The target is an Enterobacterales protein annotated as the cytoplasmic chaperone TorD, possibly just one domain of it. The site takes in two helical stretches and the loop residues that follow each, and the binder is a nanobody.

Target sequence: MGKPMTTELSALKEAIALAGSQSELARRISKLTCTNVKQQQVWNWVNRSQKTPSKHVIAIESVTGVSRSKLRPDLYPS

Starting nanobody: QVQLVESGGGLVQAGDSLTLSCAASGRTSSIVRLGWFRQHPGKEREFVASIFASVDITYYADSVKGRFTISRDDVKNMVYLQMNSLKPEDTAVYYCAAMVIISTARPPEFEEYWGQGTQVTVSS

Numbering is sequential along each chain, with no antibody scheme. Structures and outcomes alike are computed rather than measured, with each effect judged by comparing modelled interfaces.

At the start, the nanobody's framework residues F37 and F47 rest on target C34, and R33 in CDR1 hydrogen-bonds to the backbone of target L32. CDR2 covers target L32, T33, T35 and the helix from K55 to A59, while CDR3 reaches target E14, L18, R28, K31, L32, V63 and T64. Each design mutates the best one so far, called the parent.

## Design 1: T104G

The T104G variant is predicted to bind about as well as the parent. Neither residue at this CDR3 position keeps steady contact with the target, so removing the side chain apparently costs little. The parent stays.

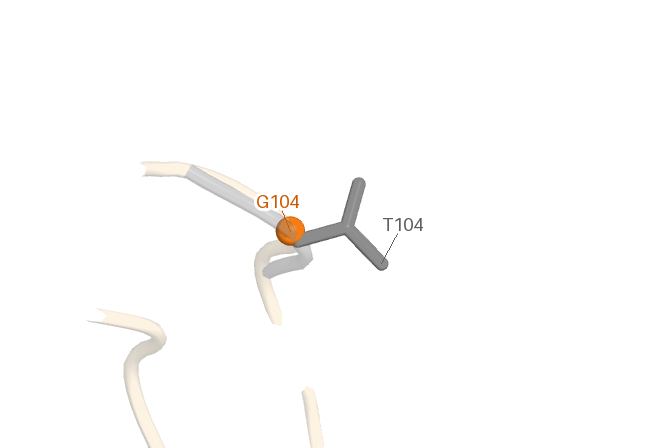
T104G, with no target residue near enough to draw; in close-ups the old side chain is gray, the new one orange and target residues blue. In every panel, a dashed line is a polar contact in that particular model; some don't hold up in repeat predictions, and the text doesn't count them.

## Design 2: P108A

P108A may make the nanobody a stronger binder, the prediction suggests. The CDR3 proline packs against target T64 and hydrogen-bonds through its backbone to target R28. Alanine keeps that bond, packs against target V63 and forms a main-chain hydrogen bond with it, plausibly using the amide hydrogen that proline lacks. Binder R106 also gains bonds to the backbone of target T64 and G65. This becomes the parent.

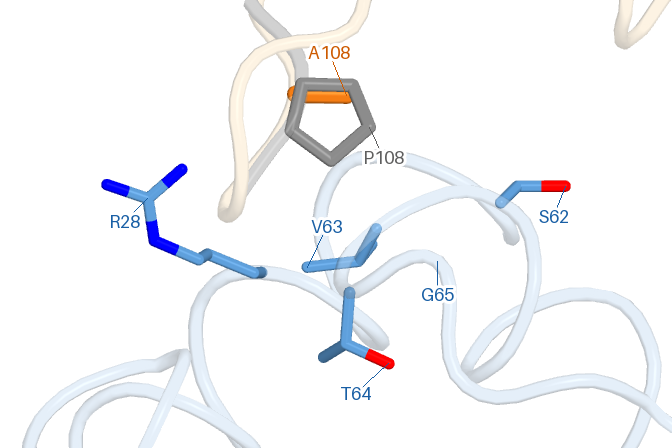
P108A with target R28, S62, V63, T64 and G65.

## Design 3: F52D

My expectation is that F52D greatly weakens binding. In CDR2, the phenylalanine lies across target L32, T33, I58 and A59, and the variant cannot be docked with confidence. A small charged group is probably a poor substitute on this largely nonpolar patch.

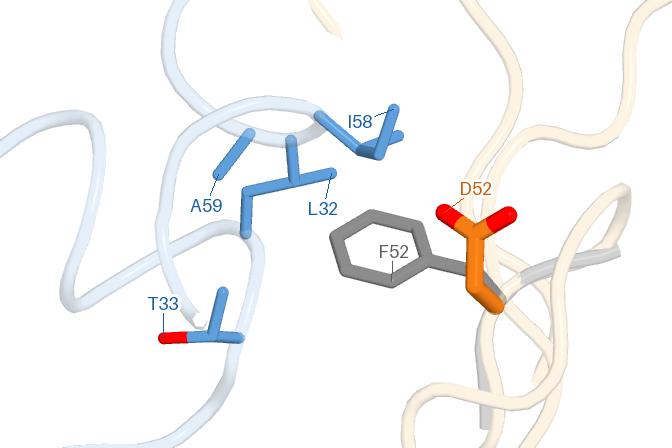
F52D laid onto the parent's pose, with target L32, T33, I58 and A59.

## Design 4: Y59K/R106S

Y59K/R106S is predicted to be a much poorer binder. In CDR2, Y59 packs against target T33 and T35 and bonds to the backbone of target K55. In CDR3, R106 touches target L18, T64 and G65. The variant has no reliable pose, and either mutation could be responsible.

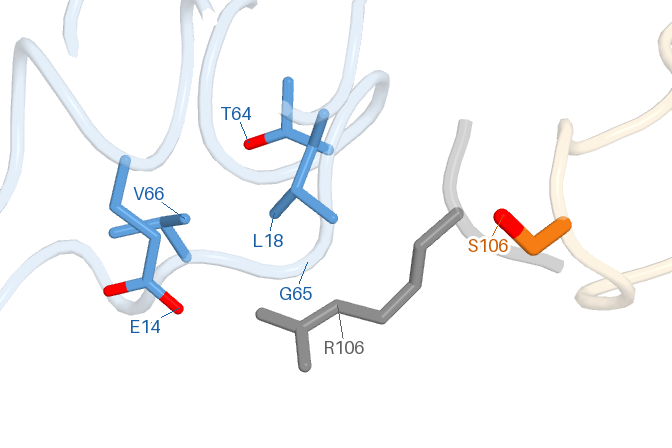
R106S laid onto the parent's pose, with target E14, L18, T64, G65 and V66.

## Design 5: M99L

With M99L, predicted binding is far worse. The CDR3 methionine reaches target K31 and L32, whereas leucine touches only L32. The shorter, branched side chain may leave the interface underfilled in this parent.

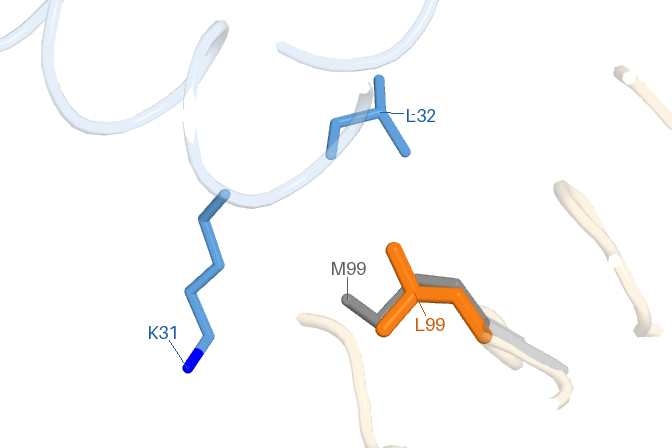
M99L with target K31 and L32.

## Design 6: M99D/A108P

M99D/A108P is expected to leave the nanobody much less able to bind, and no convincing complex emerges. Proline presumably forfeits the main-chain bond to target V63, but the starting design docks with that same proline. Suspicion therefore also falls on the aspartate, which would put a charge against target L32.

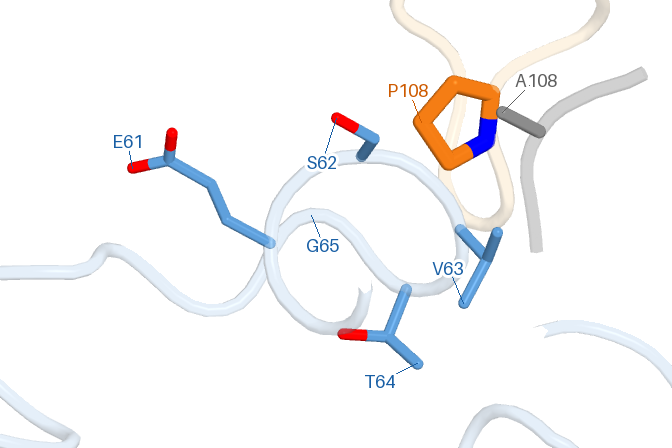
A108P with target E61, S62, V63, T64 and G65.

## Design 7: I101P

I expect I101P to weaken binding sharply. This CDR3 isoleucine only grazes target S62, and proline makes no steady contact. Binder Y59 picks up target H56, but binder P107 loses target V63 and binder F110 loses target L32. Proline may be reshaping the loop and displacing the residues that do the packing.

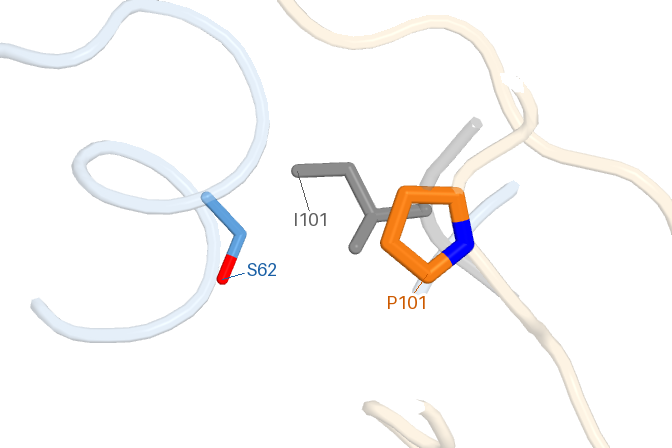
I101P with target S62.

## Design 8: F52N/S54T

F52N/S54T comes out as a far poorer binder in the prediction, with no dependable pose. Binder S54 only brushes target R68, so losing the CDR2 ring from target L32, I58 and A59 is the likelier cause. That fits F52D, though the mutations are not separated here.

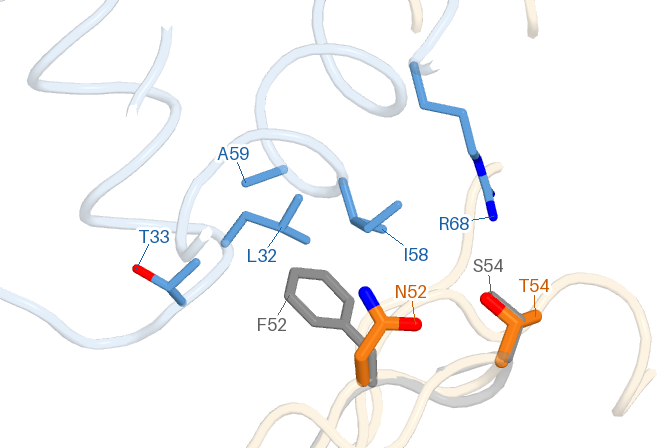
F52N/S54T laid onto the parent's pose, with target L32, T33, I58, A59 and R68.

## Design 9: S50L/M99L

The S50L/M99L variant is predicted to bind better. In CDR2, position 50 trades a hydrogen bond to the backbone of target T33 for packing against target T33 and C34. Binder L99 again touches only target L32. Binder R33 now packs on that leucine and bonds to the backbone of target K31, while binder Y59 bonds to target H56.

Since M99L alone does badly, S50L makes the difference, perhaps by adding nonpolar bulk that reseats the interface. Whether it would help alongside methionine is untested. Both mutations enter the new parent.

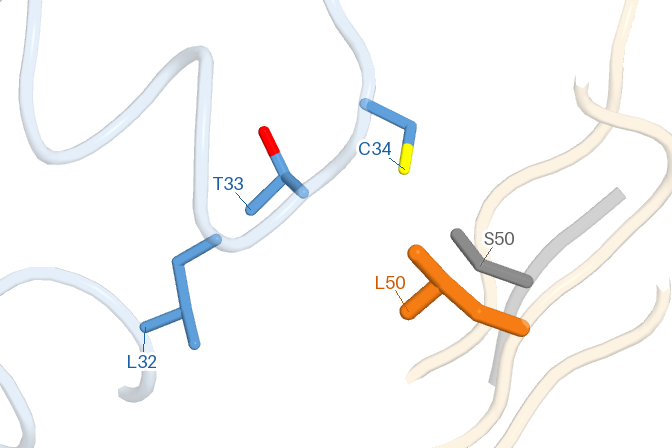
S50L with target L32, T33 and C34.

## Design 10: L99F/F110L

L99F/F110L should, by prediction, make binding much weaker. Both CDR3 residues pack against target L32 in the parent, and swapping them leaves no trustworthy pose. The overall composition is unchanged, so shape at one or both positions seems to matter beyond hydrophobicity.

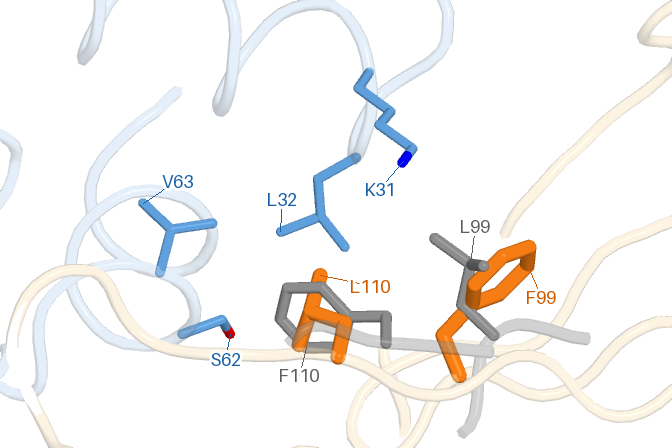
L99F/F110L with target K31, L32, S62 and V63.

## Design 11: F52L/Y59Q

My reading of the prediction is that F52L/Y59Q weakens binding severely. Leucine keeps target L32 but loses target T33, I58 and A59. Glutamine merely skims target T33 to T35, giving up the tyrosine's bonds to target K55 and H56. New packing elsewhere on target K31 and L32 apparently cannot make up for losing both CDR2 rings.

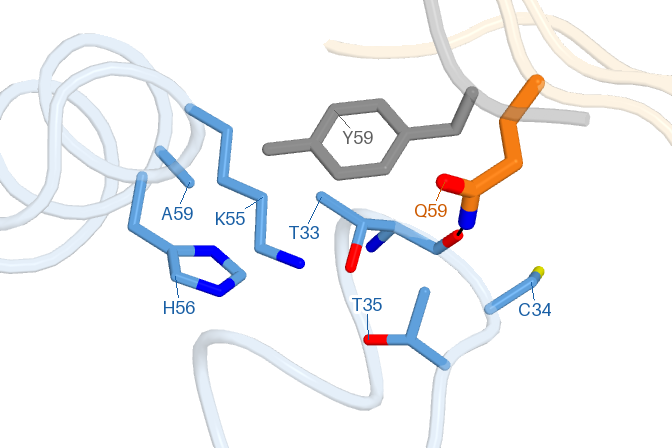
Y59Q with target T33, C34, T35, K55, H56 and A59.

## Design 12: V32Y

V32Y gives what is predicted to be a much poorer binder. The CDR1 valine hardly reaches target L32 and S62, while tyrosine packs on both and on target I58, with hydrogen bonds to S62 and the I58 backbone. However, binder R33 and F52 lose their packing on target L32, and R33 loses its bond to target K31. The ring probably crowds out more useful contacts than it adds.

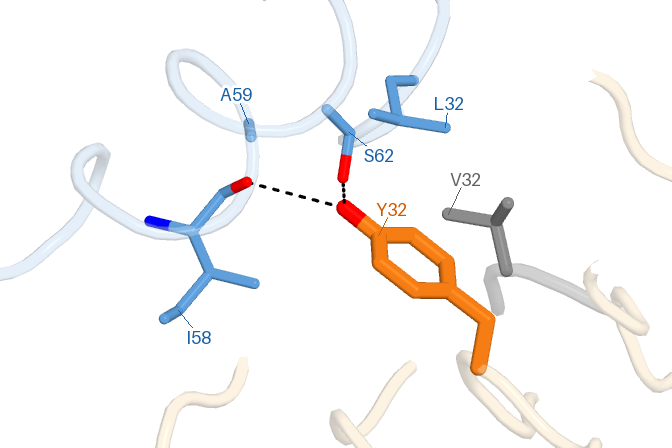
V32Y with target L32, I58, A59 and S62.

## Design 13: L50S/A108P

For L50S/A108P, the computed result is far worse binding, with no settled pose. These reversions remove the leucine that packs on target T33 and C34 and the alanine that bonds to target V63. What remains is the starting design plus M99L, consistent with binder L99 depending on L50.

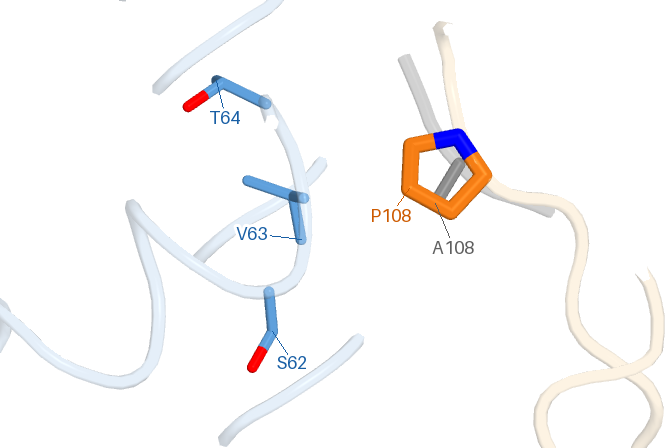
A108P with target S62, V63 and T64.

## Design 14: F52I/E109I

F52I/E109I may cut binding strength heavily, according to the prediction. Like leucine, isoleucine at 52 retains only target L32, and binder Y59 also lets go of target T35, K55 and H56. In CDR3, position 109 loses its marginal contact with target R28. The CDR2 losses look more serious, but neither mutation is isolated.

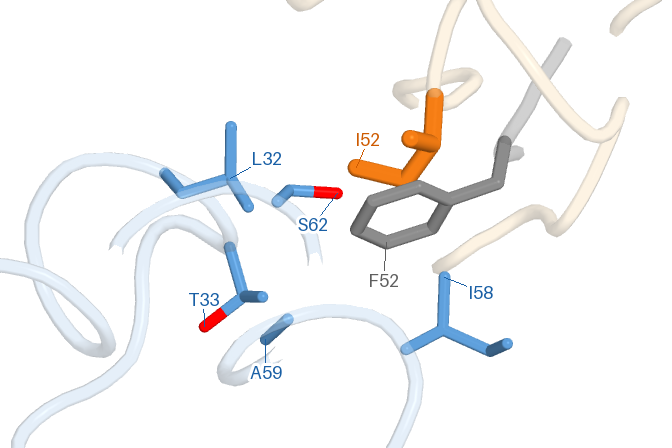
F52I with target L32, T33, I58, A59 and S62.

## Design 15: T104G

I expect T104G, in the current parent, to leave binding about unchanged. The position still makes no steady contact, and binder R106 slips off target L18 at little apparent cost. The parent stays.

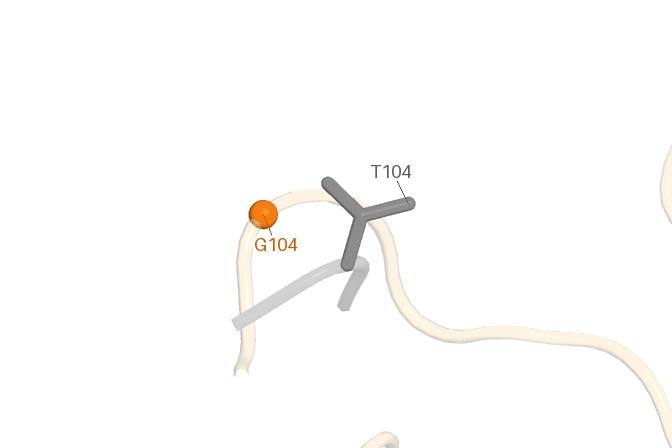
T104G, with no target residue near enough to draw.

## Design 16: I57V/V100T

I57V/V100T is predicted to be a better binder than the parent. In CDR2, valine packs against target I58 as isoleucine does, and neither residue at CDR3 position 100 steadily touches the target. Binder P107 shifts from target V63 to A19. These contacts do not explain the gain or assign it to either mutation. Both are kept.

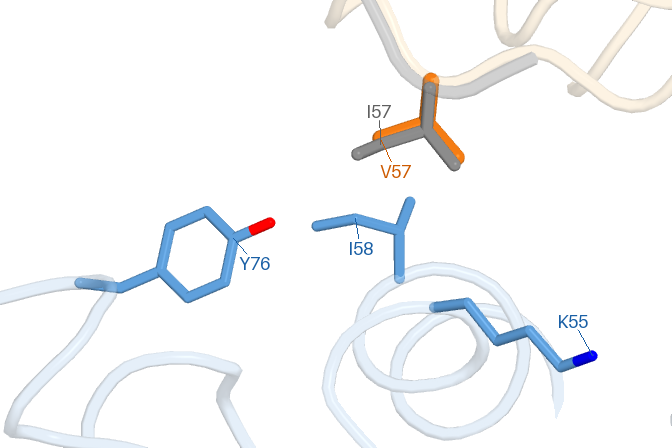
I57V with target K55, I58 and Y76.

## The resulting nanobody

Design 16 is the best overall, carrying S50L/I57V/M99L/V100T/P108A. Its interface is confidently modelled, and it is predicted to bind far better than the start.

Final sequence: QVQLVESGGGLVQAGDSLTLSCAASGRTSSIVRLGWFRQHPGKEREFVALIFASVDVTYYADSVKGRFTISRDDVKNMVYLQMNSLKPEDTAVYYCAALTIISTARPAEFEEYWGQGTQVTVSS

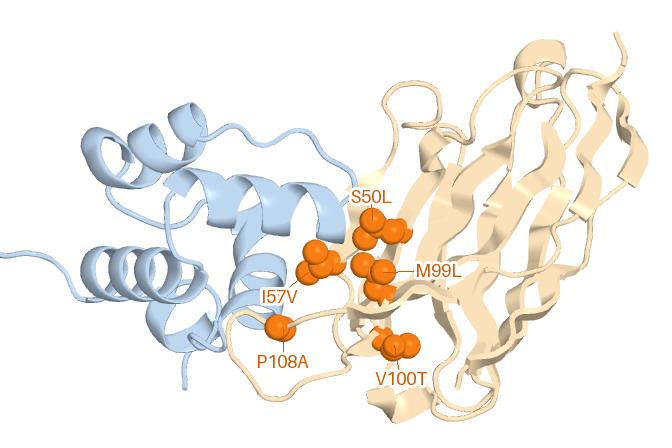
The final complex, with the target pale blue, the binder pale orange and side chains that differ from the start as orange spheres.

## What this target wants

The predictions favor close nonpolar packing around target L32, C34 and I58. Binder F52 spans L32 and I58, and every design that replaces it, whether with a charged, polar or aliphatic residue, fares much worse. Binder L99 and F110 also meet L32, with L99 favored only alongside L50, which joins F37 and F47 on target C34. Valines at binder 55 and 57 suffice against target I58.

Around that core, the predictions favor hydrogen bonds to the target's backbone: binder R33 to K31 and L32, binder Y59 to K55, and binder A108 to R28 and V63. Binder E109 adds a salt bridge to target R28 in the final model.

They disfavor proline at binder 101 or 108, a bulky ring at 32, swapping the residues at 99 and 110, and probably charge against target L32. Position 104, by contrast, accepts either threonine or glycine.